Interface mutations in a minibinder against a bacterial DUF3310 protein

The starting design was a helical minibinder of 79 residues, modelled with its second and third helices lying against a largely helical face of a bacterial DUF3310 domain-containing protein. All structures and effects on binding described here were computed rather than measured.

Target sequence: MTPDNINHPPHYKAHPSGIECIQITEHMNFCLGNAIKYIWRADEKGNAIEDLQKAKWYIEREIERRTRNESES

Starting design: SMPLRLLKIFRKDLATLQAAAKTDSPKAVIGKSEALMAKMPKLTENVGFTPSEQRQLNGITDKVSDIMDEAKRKYKAMQ

This is the structural model for those sequences.
């Protein structure tokens, strides 16, 4: 019996290099990971400005988080 | 585990927001969406997520963002 389920991570080749966005974002926290995701998507979904604005929003949240943590340390 | 507990909380929060999007004013939906968007970074800031868990979080944030964008369009059309 040969399993049809190969225990490989799903891979989605959204980039010609074969690099997946998750390979980058898995090493980042929530805000930075989401910011990179929306930058990565900006030309793929047909609403680049909205995606760039979402990326900007996540960057701003990370700046605020780091500023708050420095003030409270 | 903390990552799985947070995903469960945020899925419930998303379901609540989806229900509110059907019944509440656009302004109220914007406010609730913004509250959830602020909550998620705060609760996750020191939590390690696997790639699969990060993908599920990204799915939740996409849906919250979509609800908020639609509510903002409706609110703008009322002005």
């Amino acid at each position: 019996m040969t399993p049809d389920n190969i225990n490989h991570p799903p891979h989605y080749k959204a980039h010609p290099s074969g690099i997946e966005c998750i390979q980058i974002t898995e090493h980042m926290n929530f805000c930075l990971g989401n910011a990179i995701k929306y930058i990565w998507r900006a030309d793929e979904k047909g609403n680049a400005i909205e995606d760039l604005q979402k990326a900007k929003w996540y960057i701003e949240r990370e700046i605020e988080r780091r500023t708050r943590n420095e003030s409270e340390s | 585990s903390m990552p799985l507990r947070l995903l469960k909380i945020f899925r419930k929060d998303l379901a609540t927001l989806q229900a509110a999007a059907k019944t509440d004013s656009p302004k109220a939906v914007i406010g609730k969406s913004e509250a959830l968007m602020a909550k998620m970074p705060k609760l996750t800031e020191n939590v390690g997520f696997t790639p699969s868990e990060q993908r599920q979080l990204n799915g939740i944030t996409d849906k919250v963002s979509d609800i908020m964008d639609e509510a903002k369009r409706k609110y703008k059309a009322m002005q």

On binder helix 2, Met37, Met40, Pro41 and Thr44 covered a patch formed by target Phe30, Cys31 and Trp57, while Glu45 paired with target Arg68. Helix 3 ran from Pro51, beside target Glu26, across Phe30 to a basic region, where binder Asp62 and Asp69 met target Lys37, Arg41 and Lys54. In each round, a mutation was made in the template, the best design up to that point, and the variant was compared with it.

Round 1. The mutation p.Asn46Gln was predicted to be tolerated, and the template was kept. In the loop after binder helix 2, Asn46 had only grazed target Arg65, and the longer glutamine found no stable partner. Binder Ser65 gained a hydrogen bond to target Tyr38, without evident benefit.

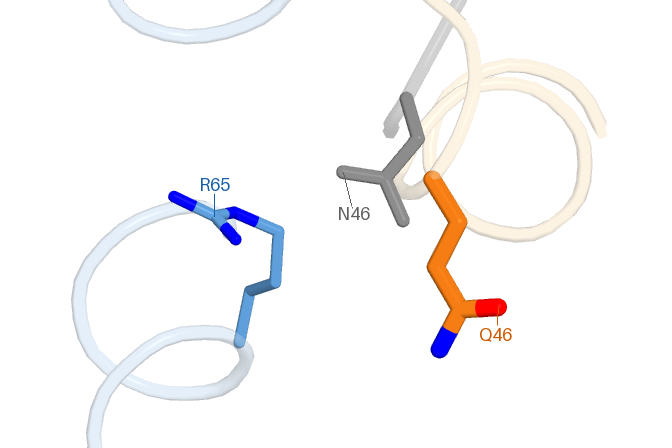
The p.Asn46Gln site near target Arg65, with the old side chain in gray, the new one in orange and the target in blue. In every panel, a dashed line is a polar contact in that particular model; the discussion ignores those that don't recur across predictions.

Round 2. The mutation p.Asp62Leu was predicted to be severely damaging and was discarded. Asp62, on helix 3, had formed salt bridges with target Lys37 and Arg41 and a hydrogen bond with Tyr38. With leucine, the binder could not be placed reliably on the target, probably because a hydrocarbon side chain offered these charged and polar groups no partner.

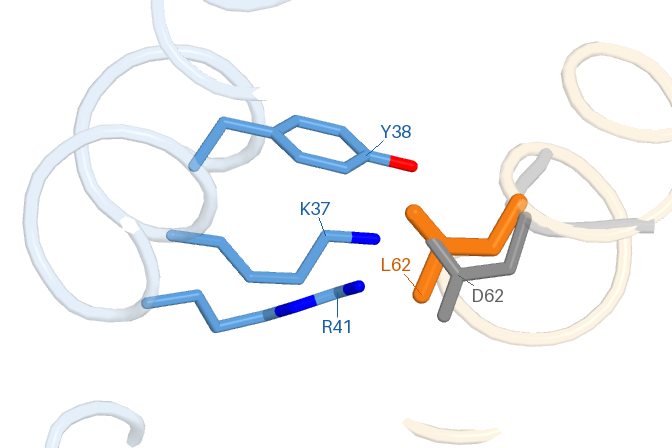
The p.Asp62Leu variant laid onto the template's pose, with target Lys37, Tyr38 and Arg41.

Round 3. Binding was predicted to improve with p.Asn58Leu, and this variant became the template. Asn58, on helix 3, had rested against target Lys37; leucine instead packed against Thr25, Gly33 and Asn34 while its backbone hydrogen-bonded to Lys37. A nonpolar side chain plausibly fitted the surface left open by the target's glycine. Elsewhere, binder Pro51 reached target His27 and binder Gln54 bonded to the target backbone at Thr25 and Asn29, although binder Met37 left target Trp57.

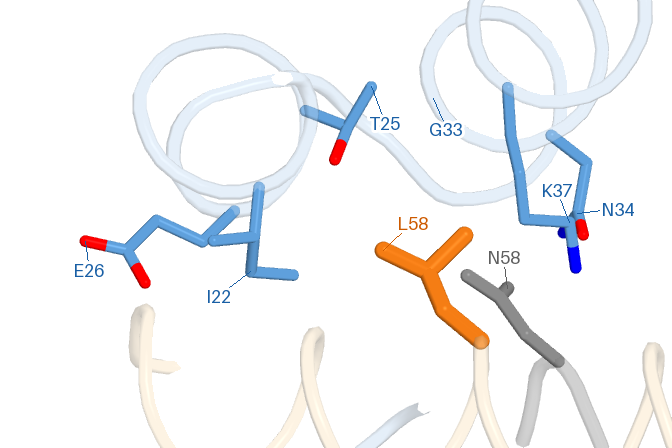
The p.Asn58Leu site with target Thr25, Gly33, Asn34 and Lys37.

Round 4. The charge reversal p.Asp69Arg left predicted binding essentially unchanged and was not adopted. Asp69, on helix 3, had paired with target Lys54 while lying near the acidic Glu50 and Asp51. Arginine paired with Glu50 instead, and binder Asp66 lost its salt bridge to target Lys45. This region of mixed charge apparently accommodated either sign.

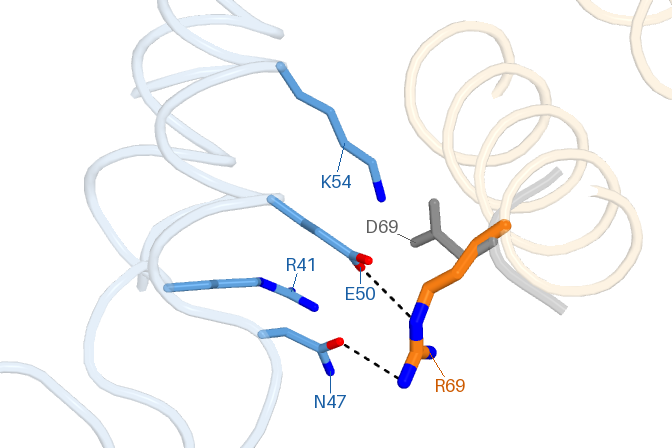
The p.Asp69Arg site with target Arg41, Asn47, Glu50 and Lys54.

Round 5. On helix 2, p.Pro41Gln was predicted to impair binding greatly, so the template stood. Proline had lain against target Phe30, Trp57 and Arg61, whereas the glutamine variant gave no dependable model of the complex. A flexible, polar amide was presumably a poor substitute for a ring on this largely aromatic patch.

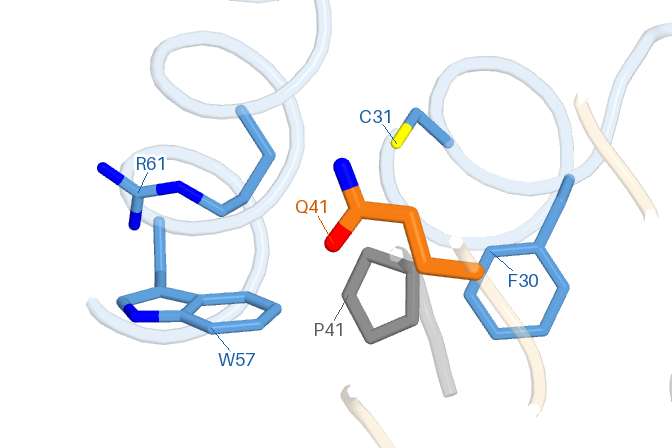
The p.Pro41Gln site with target Phe30, Cys31, Trp57 and Arg61.

Round 6. On helix 3, p.Leu57Phe was predicted to be tolerated but was not carried forward. Both side chains packed against target Phe30, and binder Met37 regained its contact with target Trp57. The aromatic ring seemed to provide much the same hydrophobic cover as leucine.

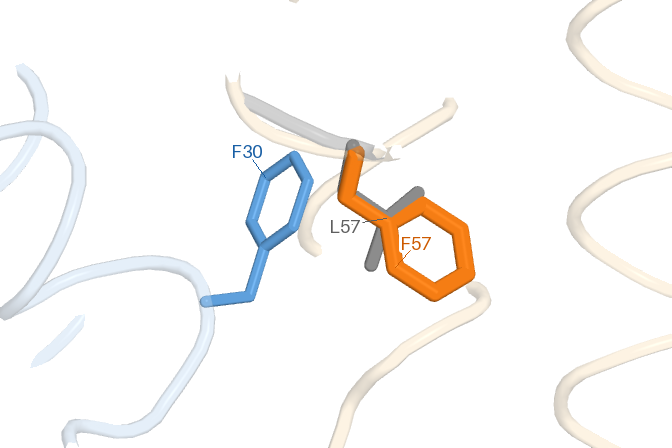
The p.Leu57Phe site with target Phe30.

Round 7. No appreciable change was predicted for p.Ile60Val, and isoleucine was retained. This helix 3 residue had made no lasting contact with the target, and valine only brushed target Ile6. Binder Arg55 ceased to pack against target Glu26, at no apparent cost.

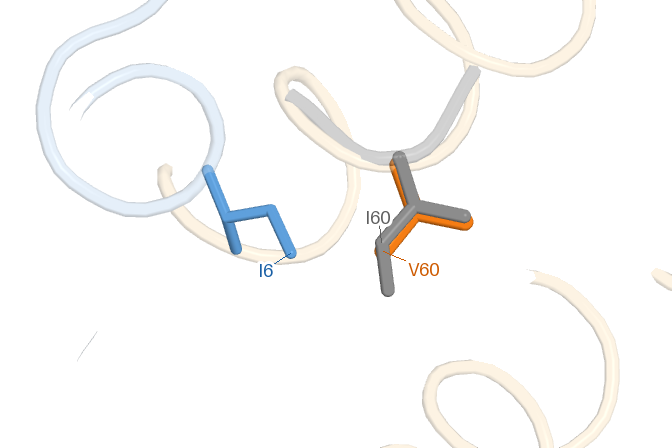
The p.Ile60Val site with target Ile6.

Round 8. The mutation p.Thr61Glu was predicted to be highly advantageous and joined Leu58 in the template. Thr61, on helix 3, had touched target Phe30 and Asn34 and hydrogen-bonded to Asn34 and Lys37. Glutamate kept the packing, formed a salt bridge with Lys37, and both packed against and hydrogen-bonded to target Tyr38 and Tyr58. Its reach and negative charge probably outweighed the loss of contact between binder Thr44 and target Phe30, and of the bond from binder Gln54 to the backbone of target Thr25.

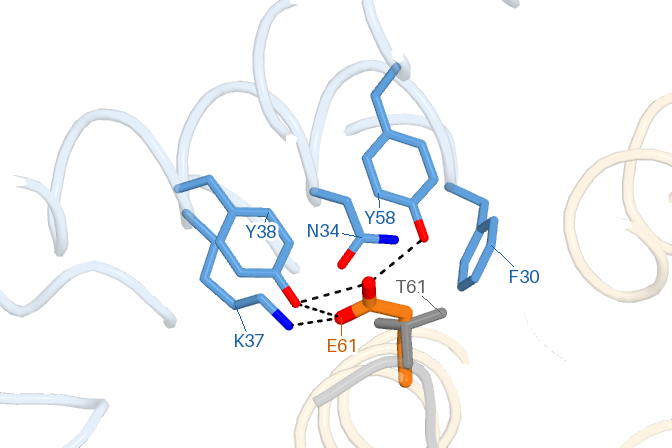
The p.Thr61Glu site with target Phe30, Asn34, Lys37, Tyr38 and Tyr58.

Round 9. The predicted effect of p.Pro41Tyr was neutral, leaving the template as it was. Proline's contacts with target Phe30 and Trp57 gave way to tyrosine packing against Cys31 and Arg61, with a hydrogen bond to the Arg61 backbone. Unlike glutamine, tyrosine may have had enough ring surface to replace what was lost, although the two were tried in different templates.

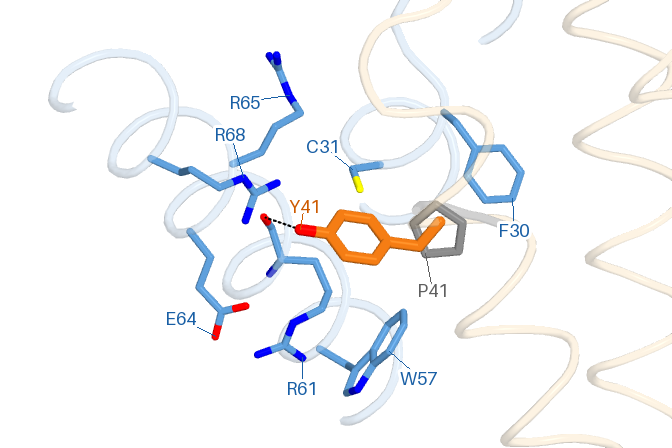
The p.Pro41Tyr site with target Phe30, Cys31, Trp57 and Arg61.

Round 10. On helix 2, p.Ala38Phe was predicted to be tolerated and was not adopted. Alanine had scarcely reached target Trp57, whereas phenylalanine packed against it. The contacts did not explain why this brought no gain.

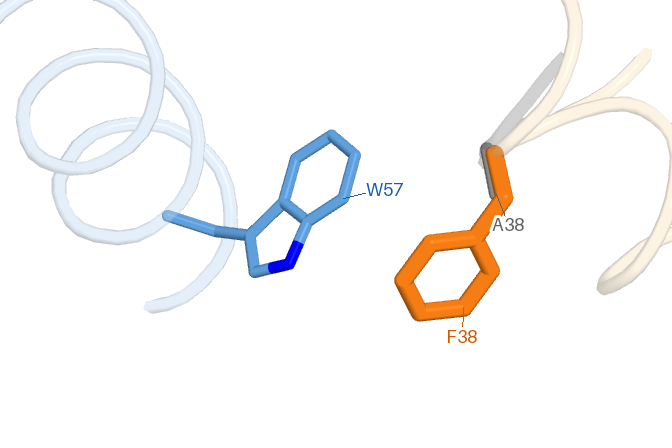
The p.Ala38Phe site with target Trp57.

Round 11. With p.Pro51Asp, predicted binding stayed about level, and proline was kept. At the start of helix 3, Pro51 had rested on target Glu26 and His27. Aspartate hydrogen-bonded to His27, and binder Gln54 recovered its bond to the backbone of target Thr25. These gains may have been offset by placing a negative charge against Glu26.

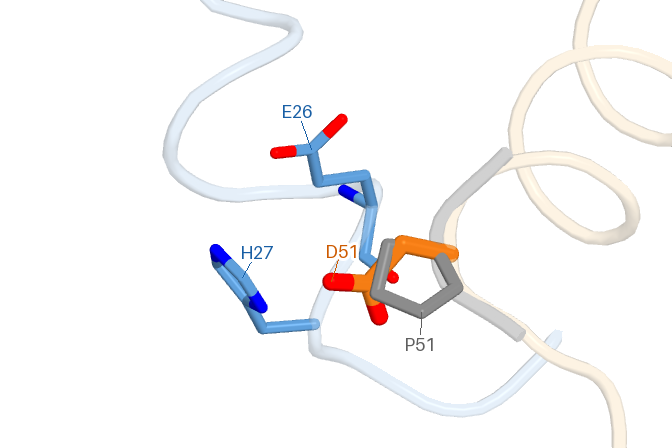
The p.Pro51Asp site with target Glu26 and His27.

Round 12. The mutation p.Gly59Phe was predicted neither to improve nor to impair binding and was set aside. Neither residue engaged the target consistently from this helix 3 position, so the added ring apparently had nothing to contribute to the interface.

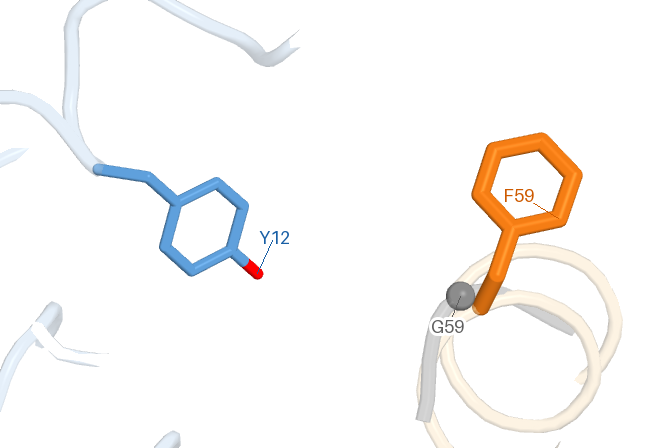
The p.Gly59Phe site with target Tyr12.

Round 13. Shortening a helix 3 side chain by p.Gln54Ser was predicted to be tolerated, with no change of template. Serine preserved the contact with target Glu26 but lacked glutamine's hydrogen bonds to the backbone of Met28 and Asn29. Those bonds were probably worth little overall, as is common when water can satisfy the same groups.

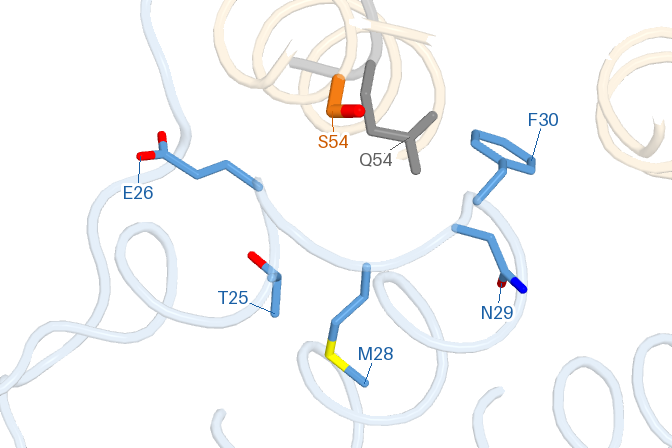
The p.Gln54Ser site with target Glu26, Met28 and Asn29.

Round 14. Binding was predicted to be impaired by p.Pro51Leu, which was dropped. Leucine touched target Glu26 and His27 as proline had, but binder Gln54 lost its bond to the backbone of target Asn29, and binder Leu58 lost contact with target Asn34. Proline and aspartate both suit the first turn of a helix, so leucine may have altered how this end of helix 3 was seated.

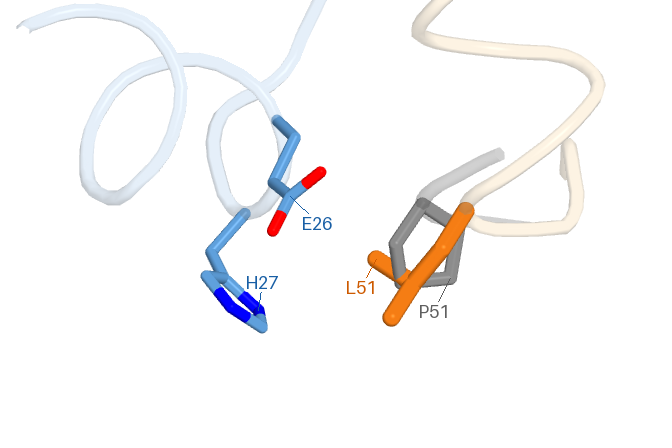
The p.Pro51Leu site with target Glu26 and His27.

Round 15. On helix 2, p.Glu45Leu was predicted to be damaging, and glutamate remained. Leucine still lay against target Arg65 but could not reproduce the salt bridge with Arg68. Beside these arginines, the negative charge therefore seemed to supply something that packing alone could not.

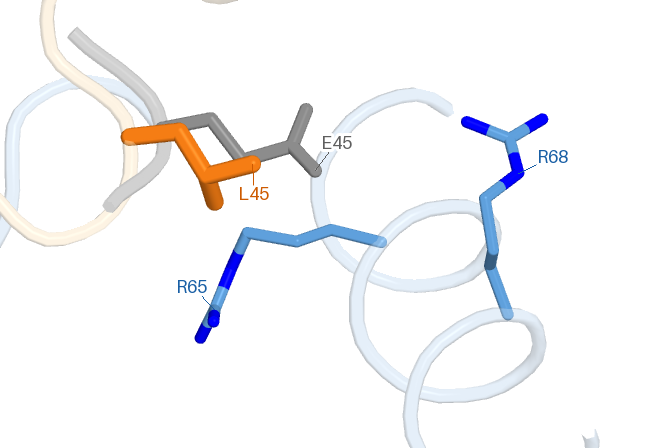
The p.Glu45Leu site with target Arg65 and Arg68.

Round 16. The mutation p.Gln54Met was predicted to improve binding and entered the template. Methionine gave up the hydrogen bonds to the backbone of target Met28 and Asn29, and packed against Glu26, Asn29 and Phe30. Binder Leu58 also gained contact with target Phe30. Given the neutral result with serine, nonpolar packing appeared more valuable here than hydrogen bonding.

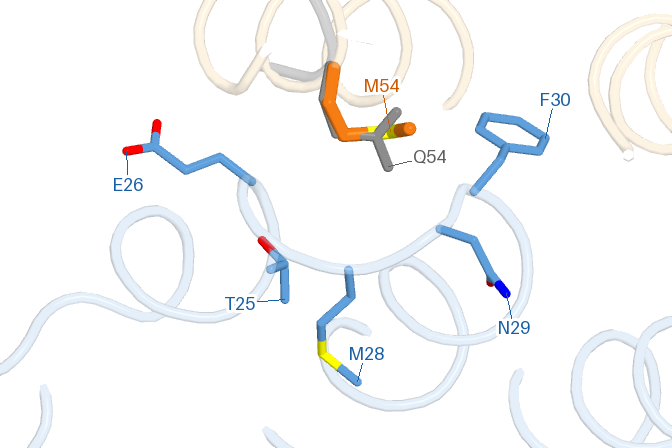
The p.Gln54Met site with target Glu26, Met28, Asn29 and Phe30.

Round 17. For p.Leu57Tyr the predicted effect was damaging, and the template was kept. Tyrosine packed against target Phe30 just as leucine had, so the contacts alone gave no explanation. Since phenylalanine had been tolerated in an earlier template, the cost may have come from putting a hydroxyl group in a nonpolar setting.

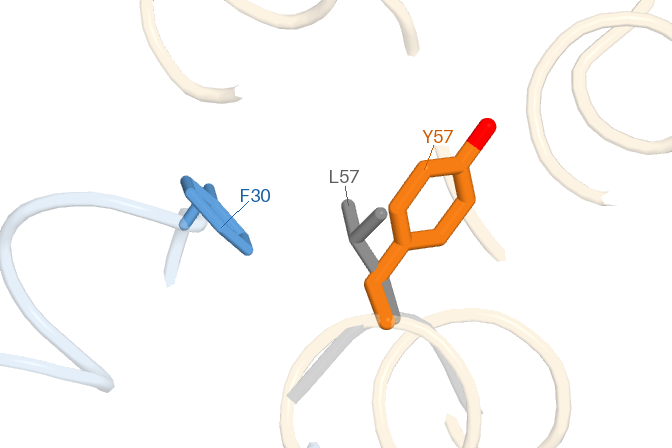
The p.Leu57Tyr site with target Phe30.

Round 18. The exchange p.Met54Ile was predicted to be tolerated, though methionine was retained. Isoleucine kept the contacts with target Glu26 and Asn29 but not Phe30, while binder Leu58 picked up target Gly33. The position thus seemed to reward hydrophobic character more than a particular shape.

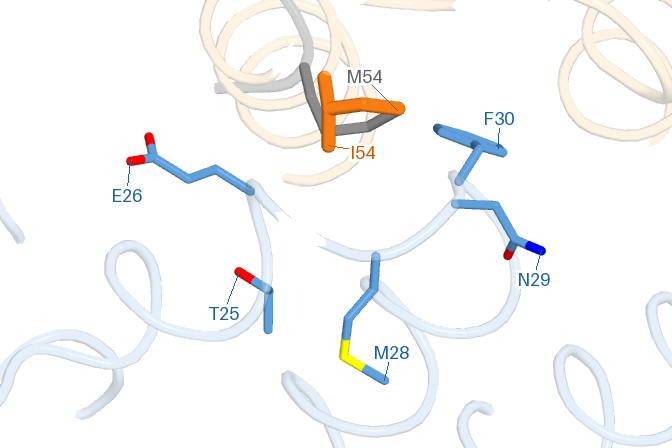
The p.Met54Ile site with target Glu26, Asn29 and Phe30.

Round 19. The mutation p.Glu61Ile was predicted to impair binding severely and was rejected. Isoleucine touched only target Phe30, forfeiting the salt bridge with Lys37, the hydrogen bonds to Tyr38 and Tyr58, and the remaining packing. Binder Met37 also left target Tyr58. New contacts from binder Leu58, Asp69 and Lys72 to target Ile22, Arg41 and Glu50, respectively, did not compensate, supporting the inference that this site favored a long, acidic side chain.

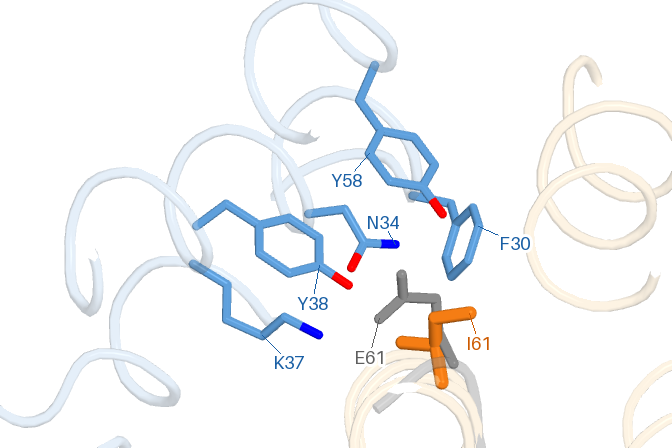
The p.Glu61Ile site with target Phe30, Asn34, Lys37, Tyr38 and Tyr58.

The best design overall was the template from round 16, carrying p.Gln54Met/p.Asn58Leu/p.Thr61Glu. It was predicted to bind far better than the starting design, and its interface was modelled with confidence.

Final design: SMPLRLLKIFRKDLATLQAAAKTDSPKAVIGKSEALMAKMPKLTENVGFTPSEMRQLLGIEDKVSDIMDEAKRKYKAMQ

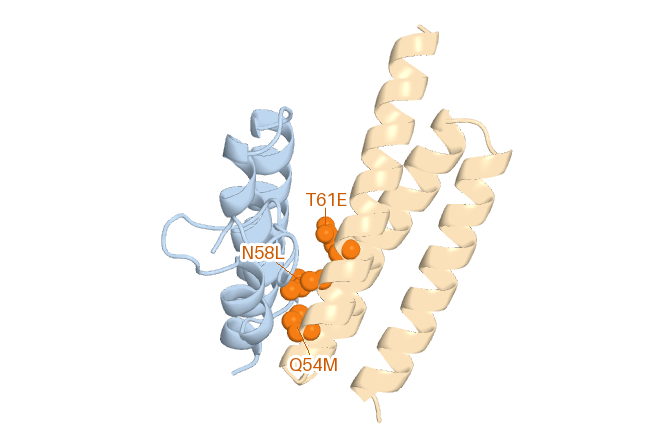
The final complex, with the target in pale blue, the binder in pale orange and the side chains that differ from the start as orange spheres.

Taken together, the predictions favored acidic side chains opposite the target's basic residues. Binder Glu61 and Asp62 served the cluster of target Lys37, Tyr38, Arg41 and Tyr58, and binder Glu45 paired with target Arg68. Aliphatic replacements were predicted to be damaging at all three positions, most severely at 61 and 62.

Around target Phe30, the predictions favored nonpolar binder residues: methionine or isoleucine at 54, leucine or phenylalanine at 57, and leucine at 58. Binder position 41 accepted the ring of proline or tyrosine, and position 51 accepted proline or aspartate, whereas glutamine at 41, leucine at 51 and tyrosine at 57 were choices to avoid. Extra aromatic bulk at binder positions 38 and 59 brought no computed advantage. The preferred binder thus combined a hydrophobic cover over target Phe30 and its neighbors with carboxylates placed to reach the adjoining lysine, arginines and tyrosines.